The target is a HIT family hydrolase, diadenosine tetraphosphate hydrolase, from Corynebacterium kutscheri. The site comprises its N-terminal strand, the short helix that follows, and neighboring loops and helices.

Target sequence: MIIMSSVFSKIIAGELPGRFVYQDDQVVAFLTIEPLVYGHVLVVPVAEVDRWTDLSADQWAHLNSVAQRIGQAIIKAFNAPRCGYVIAGFDVAHTHIHLFPTSKMSDYDFSRAMAIDDTDPELMDDAAQRIRTALEKIS

Starting 76-residue minibinder: EERASITIRAREEGGERVIDVEIRGIKNREEVEAMTALGRSLLREAGVTDPEELERYERMILMEAKYELEEYRRRR

Structure prediction before any mutation:
Amino acid sequence: MIIMSSVFSKIIAGELPGRFVYQDDQVVAFLTIEPLVYGHVLVVPVAEVDRWTDLSADQWAHLNSVAQRIGQAIIKAFNAPRCGYVIAGFDVAHTHIHLFPTSKMSDYDFSRAMAIDDTDPELMDDAAQRIRTALEKIS
Amino acid sequence: EERASITIRAREEGGERVIDVEIRGIKNREEVEAMTALGRSLLREAGVTDPEELERYERMILMEAKYELEEYRRRR
């Protein structure tokens, strides 16, 4: 078997940067660098497990407890009617949940994600701060 | 100014093969693509021959190169 450390594990270890919105000893969350919309978060277990179906029941439960809280924060921060929830997993072999503010089905078209060059770093920083602020208000 | 580069090192640990990837000096989209293509080639030379594994690791290299580009952009 071949083991190659994921980019998310490198972000968790501080070897690569991230715009974090949440962190505990089992789960981190940070903005994706190619967002569908400003406020597009990845919720990631610290454990480097490729497929979400291979997580333990306890890992899965905590991951989703955190995702639910962040989803509430996203709705509040962006005044969105819904928060999208998607697990795909083809680009990085490390379980991650996509959360993003959404109002219609076409928001789920990943081919429309912004390329890195098309994002505004100030809007990315602002989005992360809005989510962090909203999370502080959710106990 | 550092030139774009990718290094792949393979070693054995506990009966498993570990591949470490380091990407440096990415400044634009063209270098992301170039380093990803070179990385795929280096993985094959390191003995990654299964097509599905090769595709998966190539995608991981691509994503890491993208994060290197994002780091460069944040510093500008």
């Amino acid at each position: 078997m071949i083991i190659m450390s994921s980019v998310f594990s490198k972000i968790i270890a501080g070897e690569l940067p991230g715009r974090f919105v949440y962190q505990d000893d089992q789960v981190v969350a940070f903005l994706t660098i190619e967002p569908l919309v400003y406020g597009h978060v990845l919720v990631v277990p610290v454990a480097e497990v490729d497929r979400w179906t291979d997580l333990s029941a306890d890992q899965w439960a905590h991951l989703n407890s955190v995702a639910q809280r962040i989803g509430q924060a996203i709705i509040k921060a962006f005044n969105a009617p819904r928060c999208g929830y998607v697990i795909a997993g083809f680009d990085v072999a490390h379980t991650h949940i996509h959360l993003f503010p959404t109002s219609k089905m076409s928001d789920y078209d990943f081919s429309r994600a912004m390329a890195i060059d098309d994002t505004d770093p100030e809007l990315m920083d602002d989005a992360a701060q809005r989510i962090r602020t909203a999370l502080e208000k959710i106990s | 100014e550092e030139r774009a580069s990718i290094t792949i090192r393979a070693r054995e640990e506990g009966g498993e093969r570990v591949i470490d990837v380091e990407i440096r000096g990415i400044k634009n989209r063209e270098e992301v693509e170039a380093m990803t293509a070179l990385g795929r080639s280096l993985l094959r030379e390191a003995g990654v021959t299964d097509p599905e594994e090769l595709e998966r690791y190539e995608r991981m290299i691509l994503m890491e190169a993208k994060y290197e580009l994002e780091e460069y952009r944040r510093r500008r």

Nothing here is measured: every structure and outcome is a computed prediction. All substitutions are in the binder, and each design is compared with the baseline, the best design so far.

## Design 1

Problem: What's the predicted binding verdict on I61W?

Solution: Unfavorable: weaker binding is predicted. In the binder's second helix, isoleucine and tryptophan both rest against target Met4, but binder Met60 loses contact with target Ser6. The bulky ring may unsettle nearby packing, and the starting design remains the baseline.

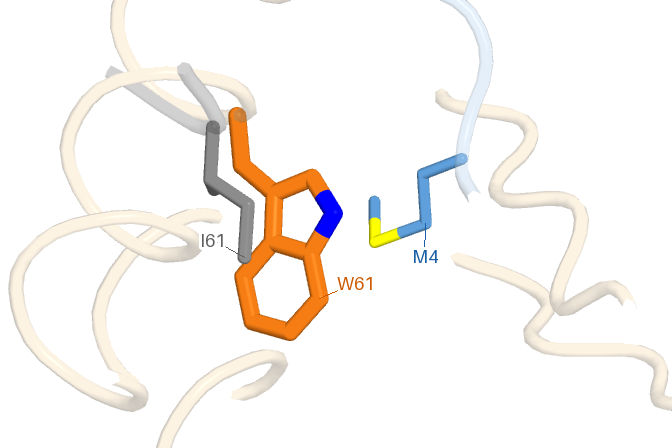
I61W beside target Met4, with the old side chain gray, the new one orange and target residues blue. Here and below, any dashes link polar atoms that lie close in one sampled model; only those that persist from model to model count as bonds in the text.

## Design 2

Problem: Does V18I sacrifice predicted binding strength?

Solution: No, predicted strength is preserved. This residue in the binder's second strand only grazes target Ile3, with or without the extra carbon. Valine stays.

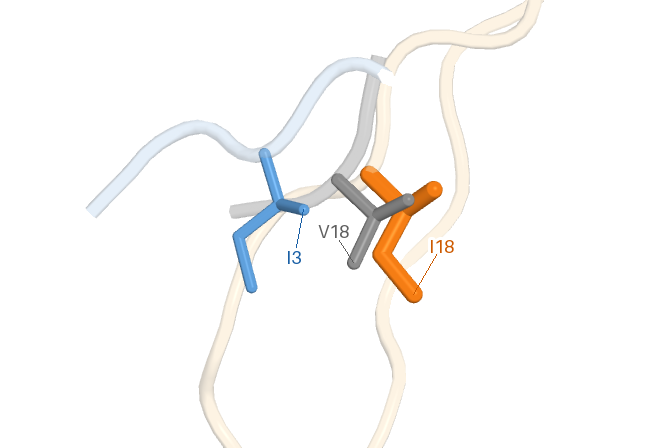
V18I near target Ile3.

## Design 3

Problem: Would E64I be expected to disrupt binding?

Solution: No, modelled binding looks undisturbed. Glu64, in the binder's second helix, forms a salt bridge with target Lys10. Isoleucine gives that up but packs against target Val7, Lys10 and Leu16, so nonpolar contact may offset the lost charge pair. The baseline stands.

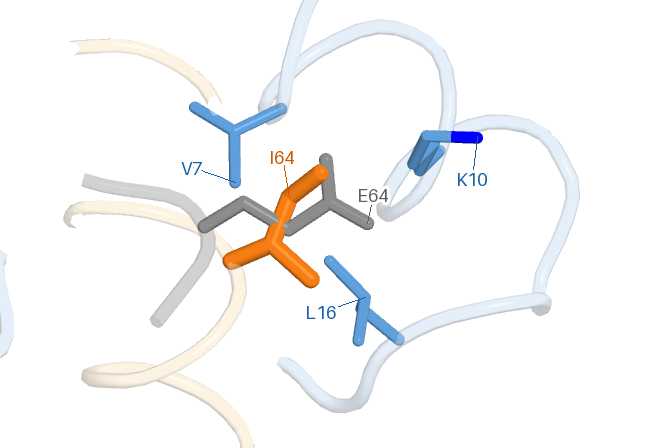
E64I among target Val7, Lys10 and Leu16.

## Design 4

Problem: What's the predicted binding verdict on R56M?

Solution: Indifferent: no real change is predicted. Arg56, in the binder's second helix, pairs with target Asp50 and touches target Ala93, whereas methionine makes no lasting contact. Those interactions appear dispensable, though arginine stays.

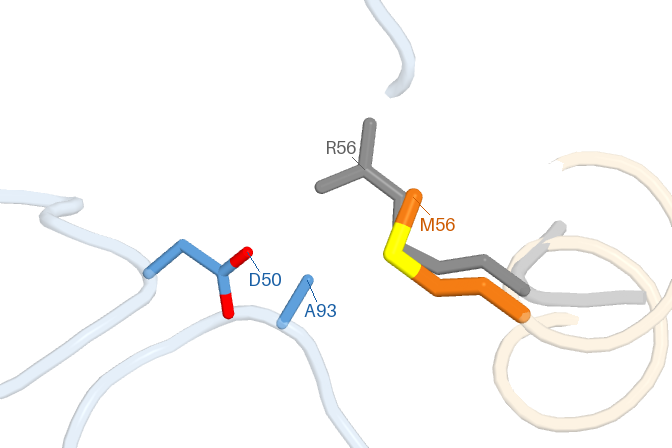
R56M with target Asp50 and Ala93.

## Design 5

Problem: Does R17L sacrifice predicted binding strength?

Solution: No, predicted strength improves, and this becomes the baseline. Either residue in the binder's second strand makes backbone hydrogen bonds with target Met1 and Ile3 and packs against target Ile2. Leucine plausibly suits that nonpolar neighbor better than charged arginine does. Binder Val18 also settles against target Ile3.

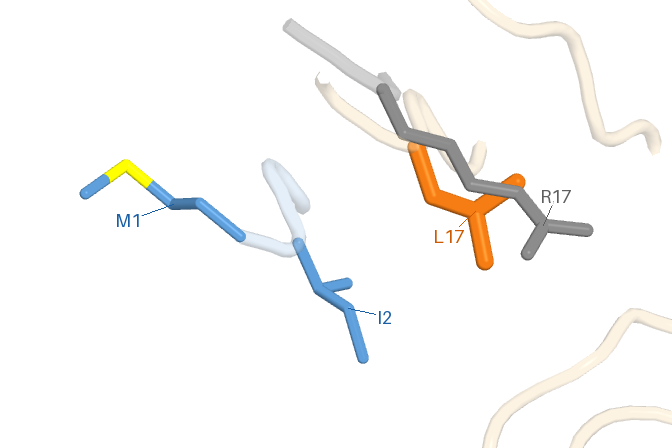
R17L beside target Met1 and Ile2.

## Design 6

Problem: Would E16T with M60E be expected to disrupt binding?

Solution: No, the pair enhances modelled binding, and both enter the baseline. Binder Thr16, a strand-friendly residue, keeps glutamate's contacts with target Met1 and Ile3. In the second helix, binder Glu60 retains methionine's packing against target Met4 and Ser6 and adds hydrogen bonds to the backbone of target Val7 and Ala93.

A carboxylate can accept bonds from exposed backbone amides, which methionine does poorly. That is a plausible source of the gain, but neither substitution is tested alone.

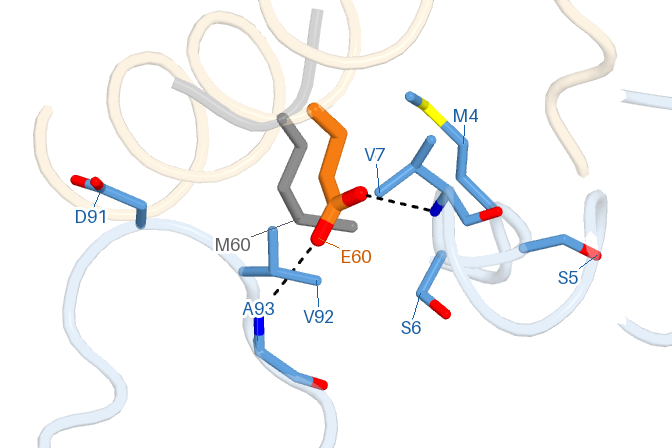
M60E amid target Met4, Ser6, Val7 and Ala93.

## Design 7

Problem: What's the predicted binding verdict on L17I?

Solution: Indifferent: the prediction hardly moves. Isoleucine keeps the backbone pairing and the contact with target Ile2, suggesting that nonpolar character matters more here than branching. Leucine stays.

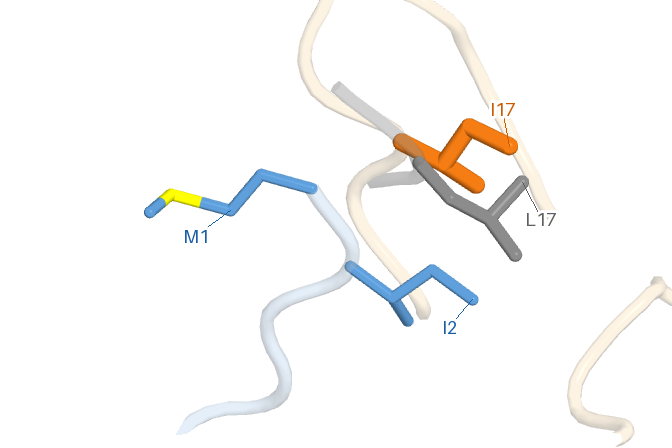
L17I beside target Met1 and Ile2.

## Design 8

Problem: Does E60R with E68D sacrifice predicted binding strength?

Solution: Yes, predicted strength falls sharply, and neither is kept. Binder Arg60 still touches target Met4 but loses target Ser6 and both hydrogen bonds to the target backbone, which fits a donor replacing an acceptor. Farther along the helix, Asp68 loses glutamate's faint contact with target Leu16. This design alone cannot apportion the loss.

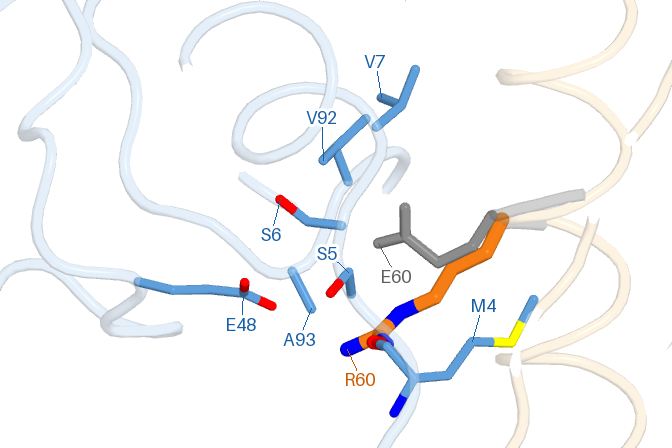
E60R with target Met4, Ser6, Val7 and Ala93.

## Design 9

Problem: Would E68D alone be expected to disrupt binding?

Solution: No, modelled binding is essentially unchanged, and the baseline stands. The shorter side chain again leaves target Leu16, and binder Arg74 again loses a salt bridge to target Asp125, at little cost. This points to E60R as the main cause of the previous drop.

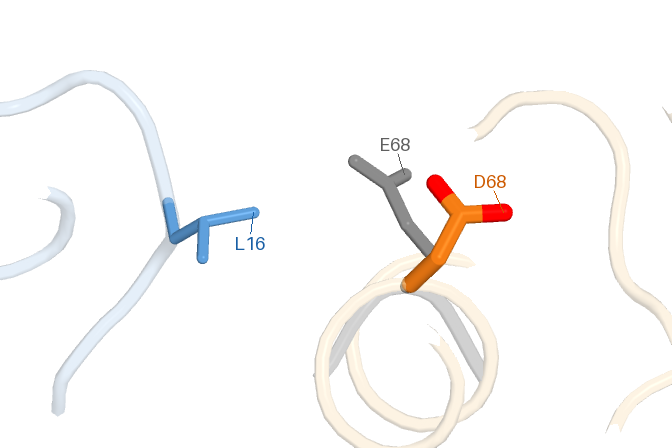
E68D near target Leu16.

## Design 10

Problem: What's the predicted binding verdict on R56E with Y67F?

Solution: Indifferent: predicted binding holds level, and neither is adopted. Binder position 56 touches target Ala93 with either charge. In the same helix, Phe67 keeps tyrosine's packing against target Val7, Ile11 and Ile33, though not Leu16. The ring seems to matter more than the hydroxyl on this nonpolar patch.

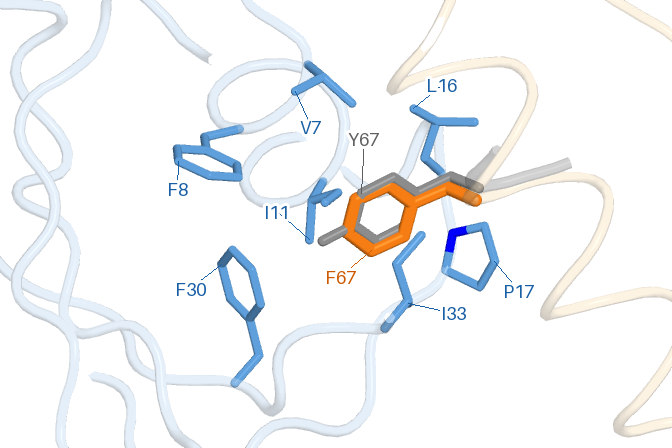
Y67F among target Val7, Ile11, Leu16 and Ile33.

## Design 11

Problem: Does L17D with L69R sacrifice predicted binding strength?

Solution: Yes, predicted strength is sacrificed, so both are dropped. Binder Asp17 keeps the backbone pairing but sets a charge against target Ile2, and binder Thr16 loses target Met1. In the second helix, Arg69 touches target Ile116 as leucine does and gains a salt bridge to target Asp117, while binder Arg73 loses contacts there.

Aspartate is a poor strand former and a reasonable suspect, but either substitution could be responsible.

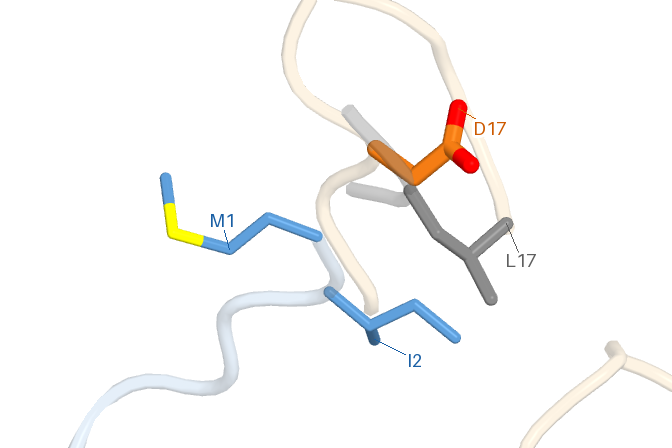
L17D beside target Met1 and Ile2.

## Design 12

Problem: Would R59Q with E70L be expected to disrupt binding?

Solution: No, modelled binding looks undisturbed, and the baseline stands. Both lie in the binder's second helix. Gln59 loses arginine's hydrogen bond to the backbone of target Phe90. Leu70 still touches target Ile33 and trades a salt bridge with target Arg19 for packing against target Ile116, which binder Arg73 releases. Gains and losses may cancel.

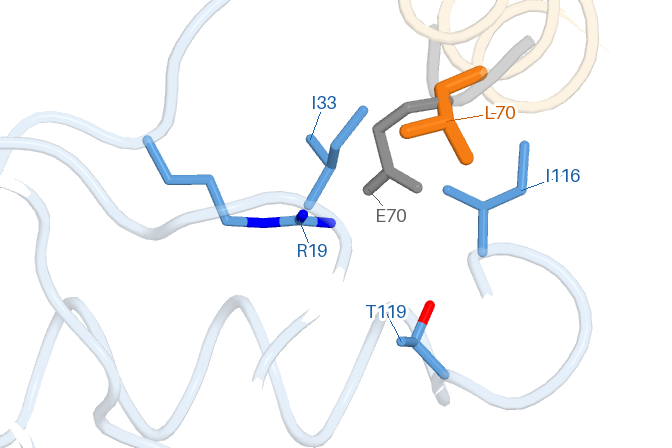
E70L with target Arg19, Ile33 and Ile116.

## Design 13

Problem: What's the predicted binding verdict on G15V with E60W?

Solution: Unfavorable: much weaker binding is predicted, and both are discarded. In a binder loop, Val15 turns glycine's glancing contact with target Met1 into a backbone hydrogen bond. Binder Trp60 packs against target Met4, Ser5, Ser6 and Ala93 but forfeits both of glutamate's hydrogen bonds.

As with E60R, losing those bonds accompanies a large drop. Still, valine may also strain a loop suited to glycine.

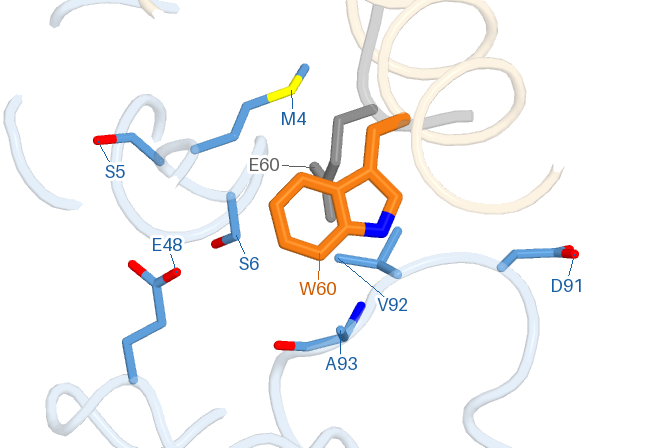
E60W against target Met4, Ser5, Ser6 and Ala93.

## Design 14

Problem: Does E53K sacrifice predicted binding strength?

Solution: No, predicted strength is preserved. Glu53, early in the binder's second helix, rests against target Ile2, while lysine only brushes it. Neither charge has a target partner, which may explain the tolerance. Glutamate stays.

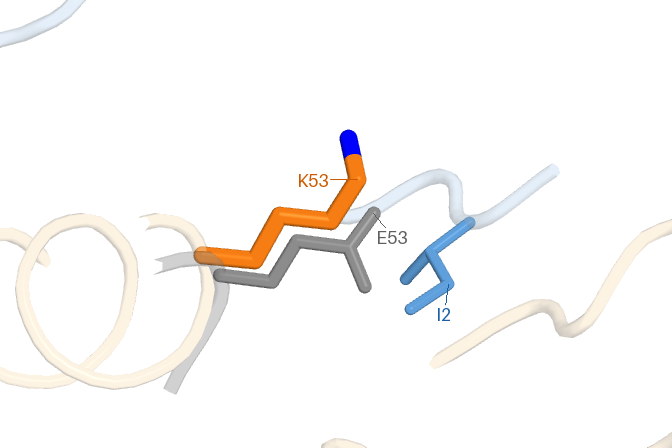
E53K near target Ile2.

## Design 15

Problem: Would V48I be expected to disrupt binding?

Solution: No, modelled binding stays about the same. Both side chains reach from a binder loop to target Ile2, and valine apparently supplies enough nonpolar surface. It is retained.

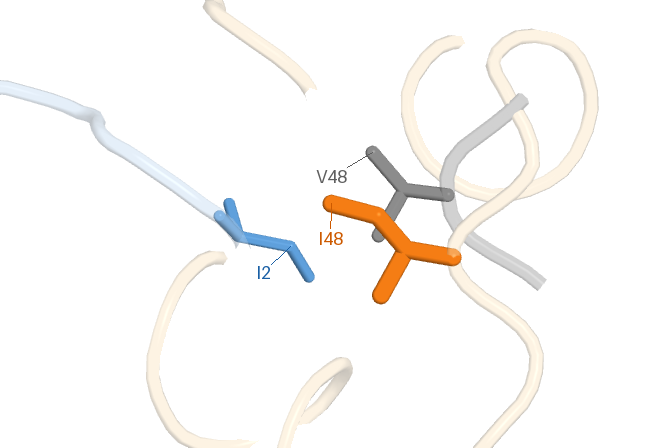
V48I against target Ile2.

## Design 16

Problem: What's the predicted binding verdict on E64M?

Solution: Favorable: stronger binding is predicted, making this the baseline. Methionine keeps glutamate's packing against target Lys10 and Leu16 and adds target Val7. The salt bridge to target Lys10 is lost, but binder Asp20 takes it over.

Isoleucine reaches the same three residues in Design 3 without a gain, so nonpolar contact alone does not explain the result. Methionine's flexibility, the replacement salt bridge or the different baseline may account for it.

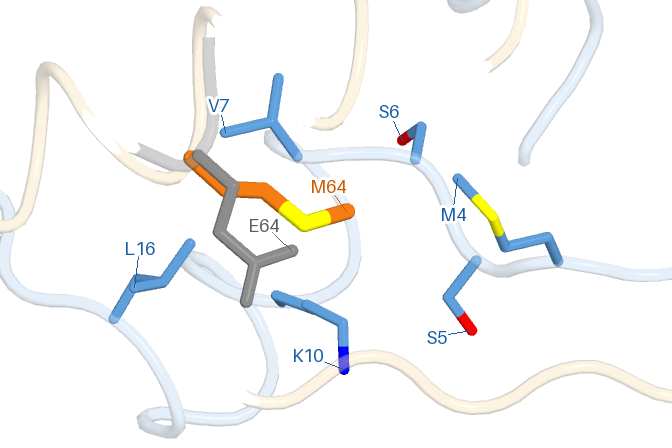
E64M among target Val7, Lys10 and Leu16.

## Design 17

Problem: Does E12R with M63E sacrifice predicted binding strength?

Solution: No, predicted strength holds, and neither is kept. Position 12, in the binder's first strand, makes no lasting target contact either way. In the second helix, Glu63 keeps methionine's contact with target Val7 and adds target Val92, but approaches the like charges of target Glu34 and Asp91. Repulsion may offset the added packing.

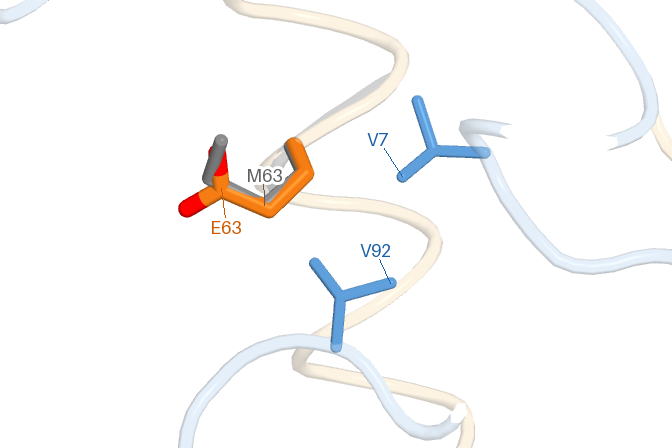
M63E beside target Val7 and Val92.

## Design 18

Problem: Would I19L be expected to disrupt binding?

Solution: No, modelled binding looks undisturbed. In the binder's second strand, leucine preserves the backbone bond to target Ile3 and the packing against target Met4. It gains target Ile2 as binder Tyr57 stops packing there, apparently an even exchange. Isoleucine stays.

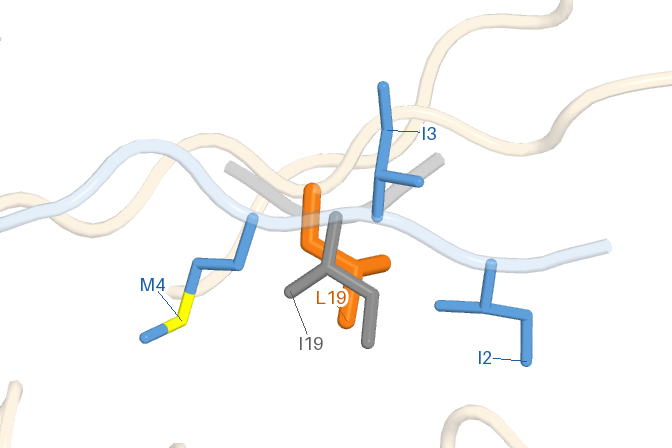
I19L alongside target Ile2, Ile3 and Met4.

## Design 19

Problem: What's the predicted binding verdict on R29E with E53K?

Solution: Indifferent: no real change is predicted, and the baseline stands. In the binder's first helix, Glu29 replaces a salt bridge to target Asp117 with a like-charge encounter. Binder Lys53 hydrogen-bonds to the backbone of target Ile2, which glutamate only grazes. Either the salt bridge contributes little or the new bond compensates.

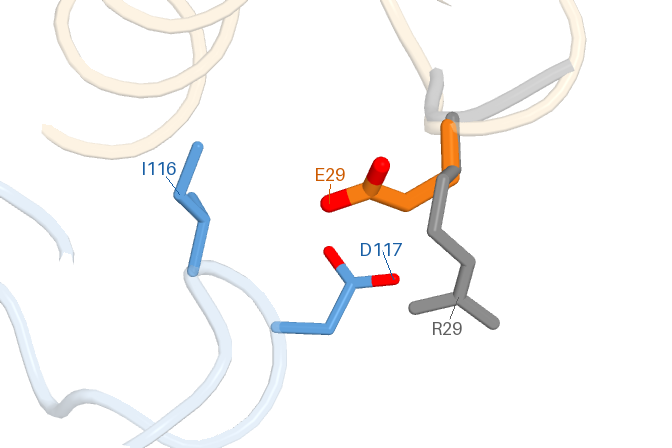
R29E near target Ile116 and Asp117.

## What the target asks of a binder

The best design is Design 16, which carries E16T, R17L, M60E and E64M. It is predicted to bind far better than the starting design, with a confidently modelled interface.

Final sequence: EERASITIRAREEGGTLVIDVEIRGIKNREEVEAMTALGRSLLREAGVTDPEELERYEREILMMAKYELEEYRRRR

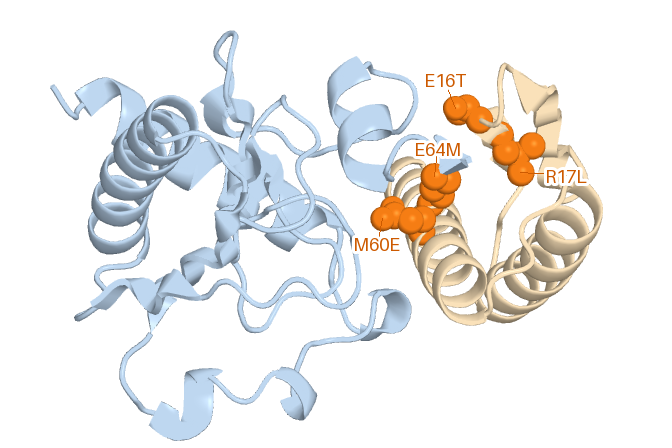
The final complex, with the target pale blue, the binder pale orange and the substituted side chains as orange spheres.

The predictions favor a binder strand that pairs with the backbone of target Met1 and Ile3 through positions 15, 17 and 19. Leucine or isoleucine suits position 17, beside target Ile2, and threonine at 16 belongs to an improving pair.

Along the binder's second helix, they favor glutamate at 60, accepting hydrogen bonds from the backbone of target Val7 and Ala93, and methionine at 64, against target Val7, Lys10 and Leu16. Either tyrosine or phenylalanine at 67 covers target Val7, Ile11 and Ile33. Binder Lys66 and Arg73 pair with target Glu34 and Asp117, though their importance is untested.

The predictions argue against arginine at binder position 60 and tryptophan at 61. With less certainty, because of accompanying substitutions, they also discourage tryptophan at 60 and aspartate at 17. Salt bridges from binder positions 29, 56 and 70 appear negotiable, and an added contact does not by itself improve predicted binding.